The target was an acetyltransferase from unclassified Candidatus Micrarchaeota.

Target sequence: MTSIGKNQRVSASVSFQCKNLSIGDNCVIHDRVTFLGDEITIGDNVWIGQDAVLDGTGGLVIDDNVTIGIRACIFTHAGTKGFMLKKAPVKIGDYAWLMSGVTVNPGVKIGRDARVLNNALVTKDVDEASVASGAPAVVTGRVPEKERLSRVLKPQQS

Starting minibinder sequence: GDLTDEQIKAIAKDIASVMPEEDRRVIIKALLKATKKSDDFEEIMDLMREDIPEDVFDSGGIIIEEIVLAVLYKR

Computed backbone of the complex, before any changes:
Amino acid sequence: MTSIGKNQRVSASVSFQCKNLSIGDNCVIHDRVTFLGDEITIGDNVWIGQDAVLDGTGGLVIDDNVTIGIRACIFTHAGTKGFMLKKAPVKIGDYAWLMSGVTVNPGVKIGRDARVLNNALVTKDVDEASVASGAPAVVTGRVPEKERLSRVLKPQQS
Amino acid sequence: GDLTDEQIKAIAKDIASVMPEEDRRVIIKALLKATKKSDDFEEIMDLMREDIPEDVFDSGGIIIEEIVLAVLYKR
């Protein structure tokens, strides 16, 4: 079951391969984004860049006002030797920004206002308002207070 | 900050690797100029929007914002 809210901008090239997908209002979903797995819940005002892969096999929750960068990959399952499947949910807090090329491992919680810099590999939780970078990602600083609870990307104007 | 022009250029090249080379050059030139004038994200974005053709800026989308933030957070 796929449920999509109002005022969406969803590319025709998006692949909907998720059993249960819920997307709120005012979202922008760019070319070639793939939703796969079992359960994905996405809030309002979410921006998802081209070629991102969002895996709901272990459950994925993305809160309101989140930005997911180009080619970002969020995994909620992993294969082990012998192709056994390990599942663990991921939660992305509101106003978080996973920049382009970021990979999130299963079981990670990313807090409100967190900013995960380009190409980082997130293997552990990222606390609220933290700036995280690297592979594996480590916290390198704090999001300035003036930038919190706001979307850096402005709504597109036609 | 304390980043050199070459360090800023390297950050931009890494993040904008998916963009055409000509567009990357335009963005890098604007970035070096704007980051010399300001440490403020919004001001840098305004300056870059003035120096980058609208079609390049629009096609760069989130990449340009990410480059600017990466530079500011590494200063």

All structures, and all verdicts on whether a change strengthened, weakened or maintained binding, were computed rather than measured.

Round 1 changed tyrosine 73 to lysine in the binder's fourth helix, and computed binding went down. Tyr73 had hydrogen-bonded to the target's Arg115 and Glu147 while resting against Arg115, Leu117, Val131 and Pro144. The variant could not be placed reliably on the target. Lysine probably covered this patch poorly, and its charge may have repelled Arg115.

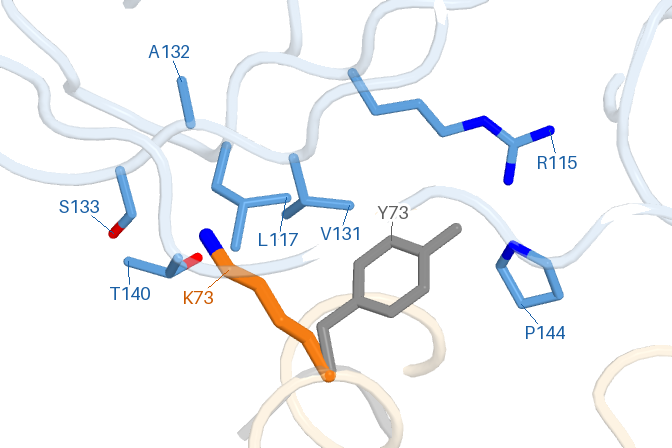
Tyrosine 73 (gray) to lysine (orange), overlaid on the earlier pose, with target residues including Arg115, Leu117 and Pro144 in blue. The close-ups each come from a single predicted structure, whose polar contacts are dashed; the discussion ignores those that don't recur across predictions.

In round 2, glutamine 7 to glutamate left the modelled interaction essentially unchanged. Neither side chain, in the binder's first helix, made lasting contact with the target. The starting design remained the current lead.

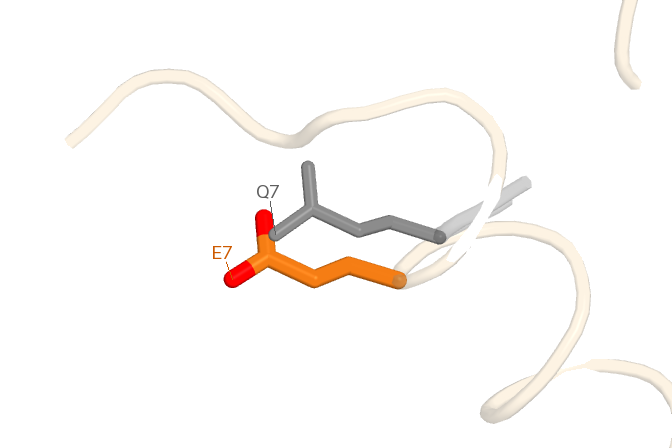
Glutamine 7 to glutamate, with no target residue near enough to show.

Round 3 tried isoleucine 15 to threonine, also in the first helix, and gave a predicted loss. Ile15 had leaned on the target's Asn118, and with the smaller, more polar threonine no dependable binding mode emerged. Nonpolar bulk seemed useful here, even against a polar neighbour.

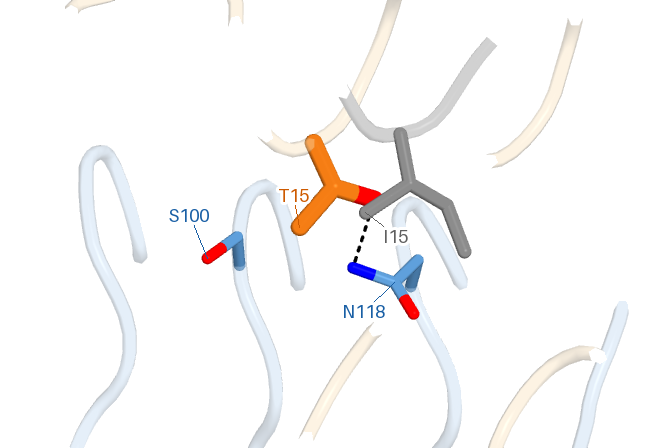
Isoleucine 15 to threonine beside target Ser100 and Asn118.

Round 4 combined glutamate 66 to alanine, leucine 69 to glutamate and tyrosine 73 to phenylalanine, all in the fourth helix. The predicted effect was negative, and the binder's placement became uncertain. Glu66 had hydrogen-bonded to the target's Trp97, Ser100 and Asn118, while Leu69 had covered Trp97 and Met99. The changes removed hydrogen-bonding groups at 66 and 73 and put a charge at a nonpolar contact, but their effects could not be separated.

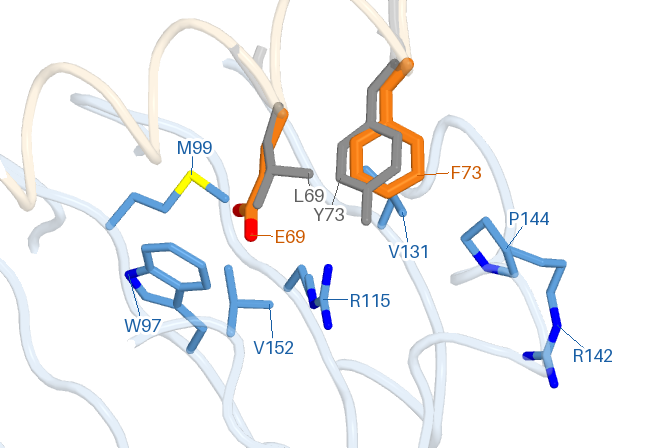
Tyrosine 73 to phenylalanine and leucine 69 to glutamate, overlaid on the earlier pose near target Trp97, Met99 and Arg115.

In round 5, aspartate 40 to glutamate and leucine 69 to isoleucine together weakened the modelled interaction. Asp40, in a binder loop, had formed a salt bridge with the target's Lys146. Both changes kept the chemistry while altering reach or shape, and without a trustworthy model of the complex, neither could be singled out.

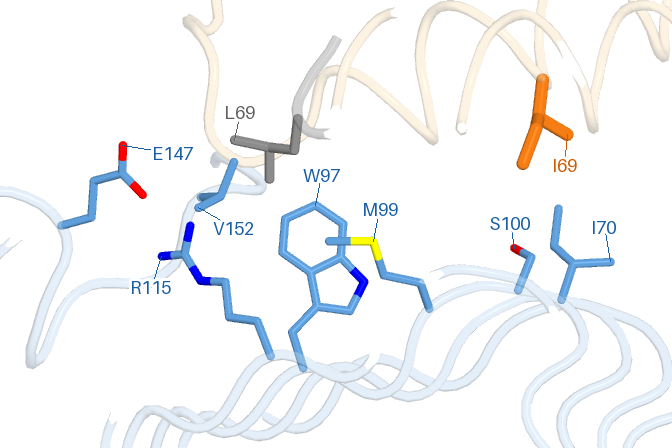
Leucine 69 to isoleucine, overlaid on the earlier pose near target Trp97 and Met99.

Round 6 paired phenylalanine 41 to proline with isoleucine 44 to valine in the third helix, and computed binding went up. Phe41 had touched the target's Val152, whereas Pro41 lay against Glu147. Position 44 made no persistent contact before or after. Proline often suits the start of a helix and may have steadied this one, although neither change was tested alone. Both entered the current lead.

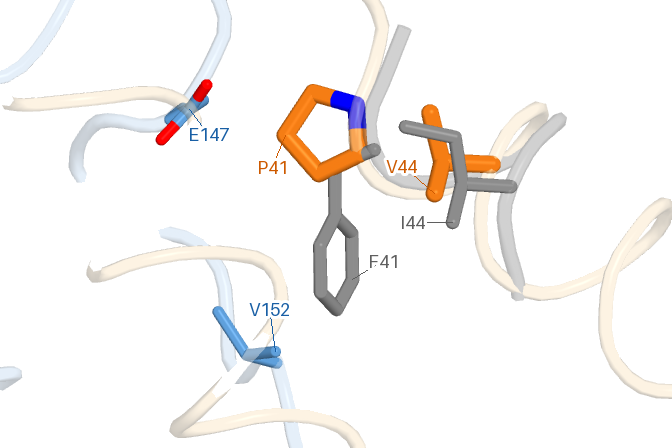
Phenylalanine 41 to proline and isoleucine 44 to valine, with target Glu147 and Val152.

Round 7 introduced valine 18 to isoleucine, glutamate 65 to isoleucine and tyrosine 73 to alanine. A large predicted loss followed, with no clear binding mode. The binder's loop residue Val18 had only grazed the target's Arg71, while Glu65, in the fourth helix, had contacted Trp97 and Val152. Removing the extensively engaged Tyr73 ring was a plausible cause, though the other changes may have contributed.

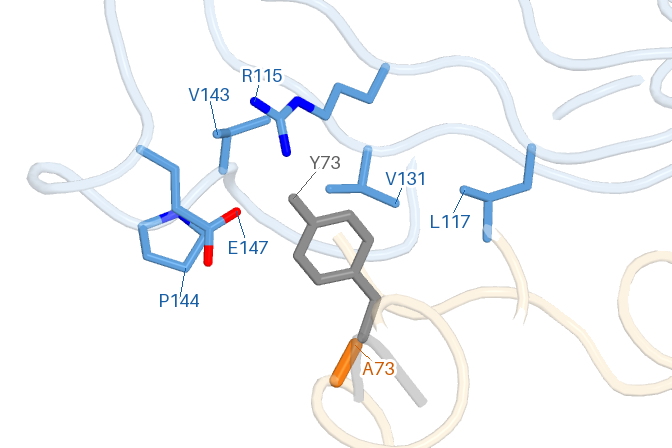
Tyrosine 73 to alanine, overlaid on the earlier pose near target Arg115, Leu117 and Glu147.

In round 8, glutamate 66 to glutamine made the modelled interaction much weaker and left the binder's position unresolved. Glu66 had hydrogen-bonded to the target's Trp97, Asn118 and Ser100, including the serine's backbone. Glutamine is similar in size but neutral, and it replaces an accepting oxygen with a donor group. The site therefore appeared to need the carboxylate itself.

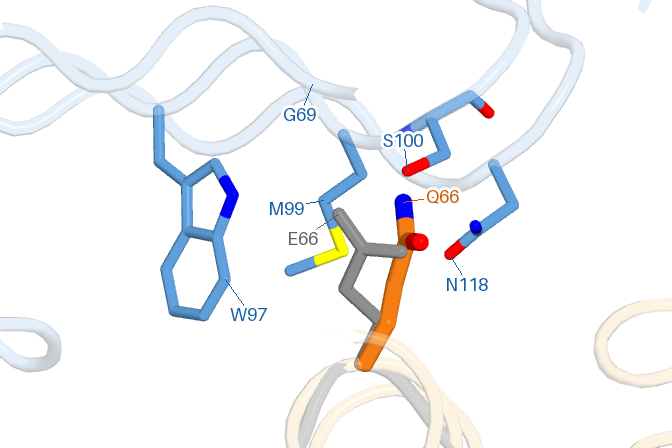
Glutamate 66 to glutamine, overlaid on the earlier pose near target Trp97, Ser100 and Asn118.

Round 9 changed valine 26 to alanine, arginine 49 to lysine and alanine 70 to valine, for a predicted gain. Positions 26 and 49, in the second and third helices, had no lasting target contacts. In the fourth helix, Ala70 had brushed the target's Leu117, whereas Val70 sat against Asn118.

Elsewhere, binder Asp14 gained a salt bridge to Arg71, Val18 met Ile70, and Glu65 hydrogen-bonded to the backbone of Val152. Binder Ile62 lost contact with Ile70, as did Glu66 with Asn118. The bulkier Val70 may have reseated the binder, but the gain belonged to the three changes together, and all were kept.

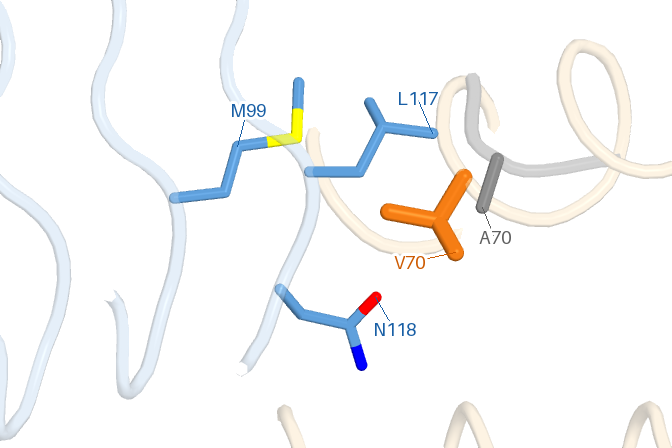
Alanine 70 to valine among target Met99, Leu117 and Asn118.

Round 10 applied isoleucine 15 to threonine to the current lead, and the predicted effect was negative. Ile15 had nestled against the target's Ser100 and Asn118, but Thr15 only skimmed those residues and Ile70. As in round 3, threonine seemed too small or too polar for the site.

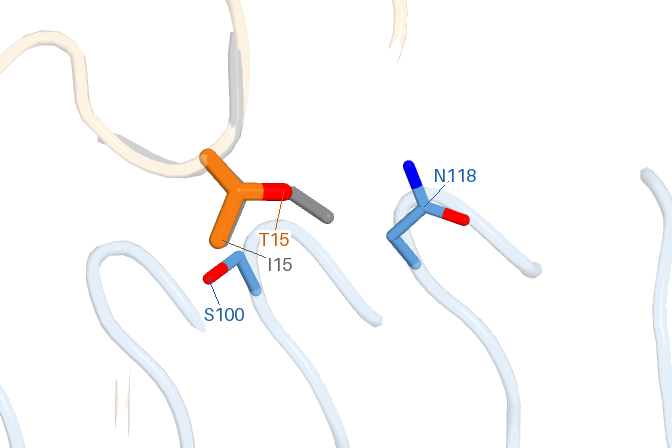
Isoleucine 15 to threonine, with target Ser100 and Asn118.

With aspartate 40 to tyrosine and leucine 69 to tyrosine in round 11, computed binding fell sharply, and no convincing complex emerged. Tyr40 could not keep the salt bridge to the target's Lys146, and Tyr69 may have crowded Trp97 and Met99. Either or both could have been responsible.

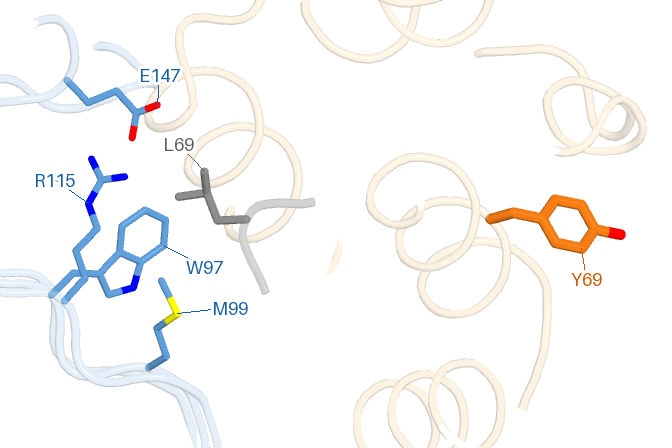
Leucine 69 to tyrosine, overlaid on the earlier pose near target Trp97 and Met99.

Round 12 tested leucine 69 to isoleucine alone. The modelled interaction grew stronger, and the change was kept. Both isomers covered the target's Trp97 and Met99, while binder Ile62 lost contact with Trp97 and Glu65 lost a hydrogen bond to the backbone of Leu153. These contacts did not explain the gain, though isoleucine's branching may have fitted better. The loss in round 5 might thus have reflected Glu40 or the earlier sequence background.

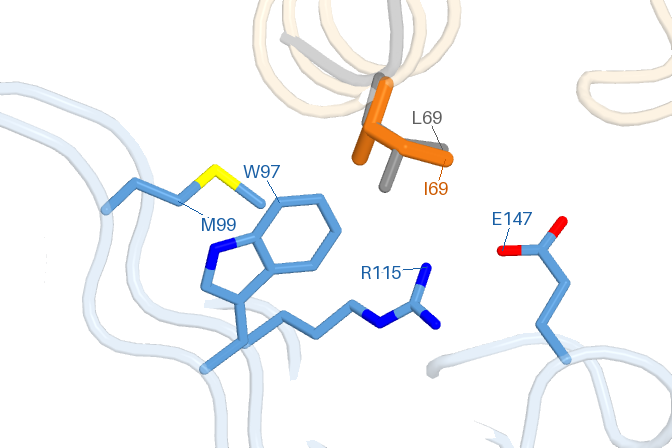
Leucine 69 to isoleucine beside target Trp97 and Met99.

In round 13, tyrosine 73 to methionine had a strongly negative predicted effect, leaving no reliable placement. Methionine offers nonpolar surface but cannot reproduce tyrosine's hydrogen bonds to the target's Arg115 and Glu147. Together with the earlier lysine, phenylalanine and alanine variants, this suggested that the site favored a ring bearing a hydroxyl.

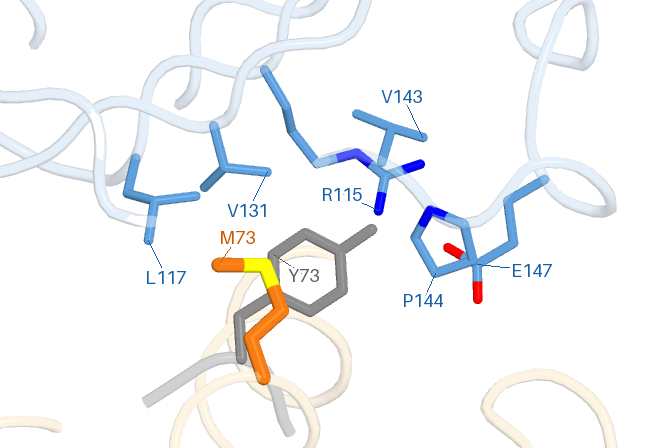
Tyrosine 73 to methionine among target Arg115, Leu117, Pro144 and Glu147.

Round 14 changed glycine 61 to lysine in the fourth helix, and computed binding rose. Gly61 had made no steady contact, and Lys61 only just reached the target's Gln157. So light a touch hardly explained the result, but replacing flexible glycine may have stabilized the helix. Lys61 joined the current lead.

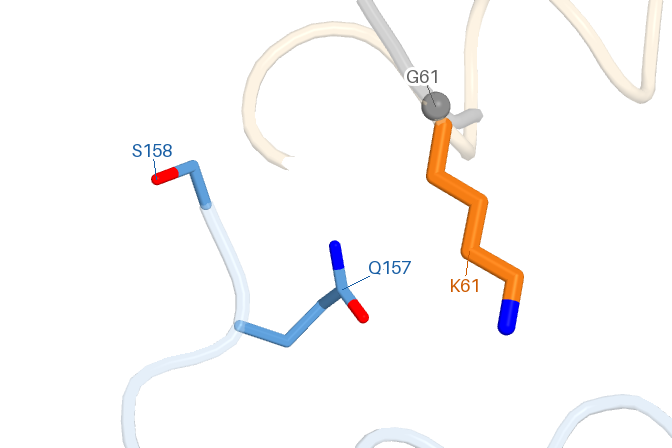
Glycine 61 to lysine near target Gln157 and Ser158.

Round 15 changed isoleucine 69 to leucine and produced a predicted loss. Leu69 still lay against the target's Trp97 and Met99, and binder Ile62 gained contact with Leu153, but Tyr73 lost its hydrogen bond to the target's Glu147. Side-chain shape at 69 may therefore have influenced how the next helical turn was seated. Ile69 stayed.

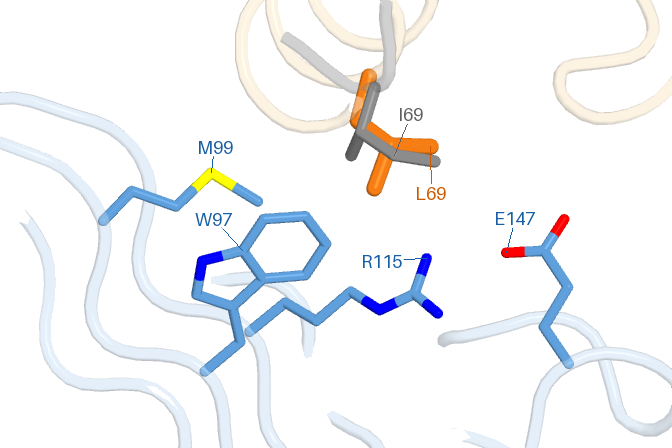
Isoleucine 69 to leucine, with target Trp97, Met99 and Glu147.

In round 16, aspartate 14 to threonine in the first helix greatly weakened the modelled interaction. Asp14 had formed a salt bridge with the target's Arg71 and a hydrogen bond with Asn119, whereas Thr14 merely brushed Ser100 and Asn118. Binder Ile15 and Val70 also lost contact with Asn118, and Val18 with Gln50, although Ile62 gained Leu153. The carboxylate seemed to anchor this whole side of the interface.

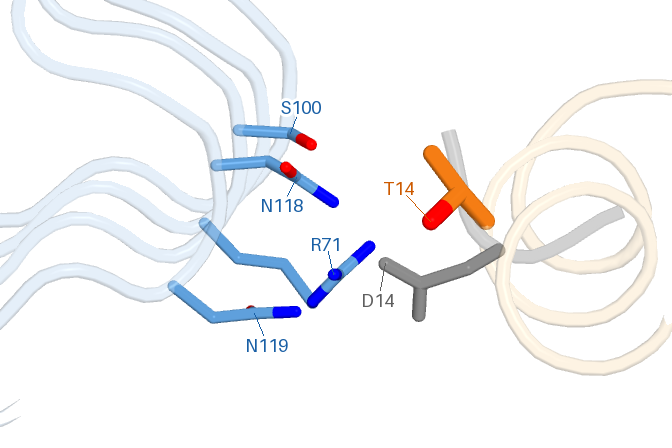
Aspartate 14 to threonine near target Arg71, Ser100, Asn118 and Asn119.

The best design was the one from round 14, which carried Ala26, Pro41, Val44, Lys49, Lys61, Ile69 and Val70. It showed a large predicted gain over the start, with a confidently modelled interface.

Final sequence: GDLTDEQIKAIAKDIASVMPEEDRRAIIKALLKATKKSDDPEEVMDLMKEDIPEDVFDSGKIIIEEIVIVVLYKR

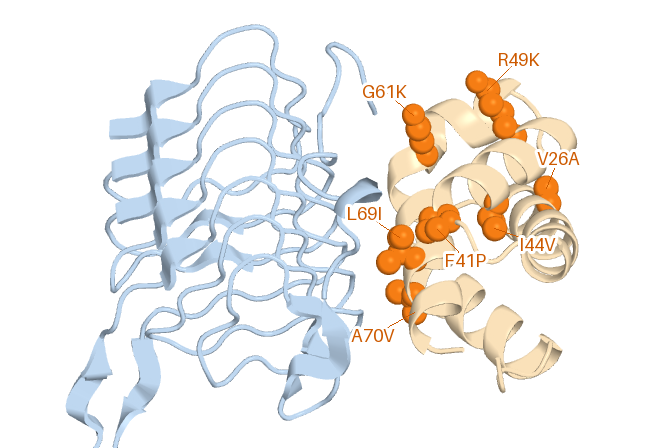
The final complex, with the target pale blue, the binder pale orange and side chains that differ from the start as orange spheres.

Against this target, the predictions favored an interface carried mainly by the binder's fourth helix. It called for a carboxylate at 66 to hydrogen-bond with the target's Ser100, isoleucine in preference to leucine at 69 against Trp97 and Met99, and tyrosine at 73 to engage Arg115, Glu147 and the adjoining nonpolar patch. In the first helix, they favored aspartate at 14, facing the target's Arg71 and Asn119, and isoleucine's nonpolar bulk at 15, against Asn118.

Lysine was preferred to glycine at 61. Binder Asp40 opposite the target's Lys146, Pro41 against Glu147 and Val70 against Asn118 also belonged to the favored design, although none was tested alone. The changes to avoid were neutralizing 14 or 66, replacing Tyr73, putting a small polar residue at 15 and, less certainly, placing a charge or a large ring at 69.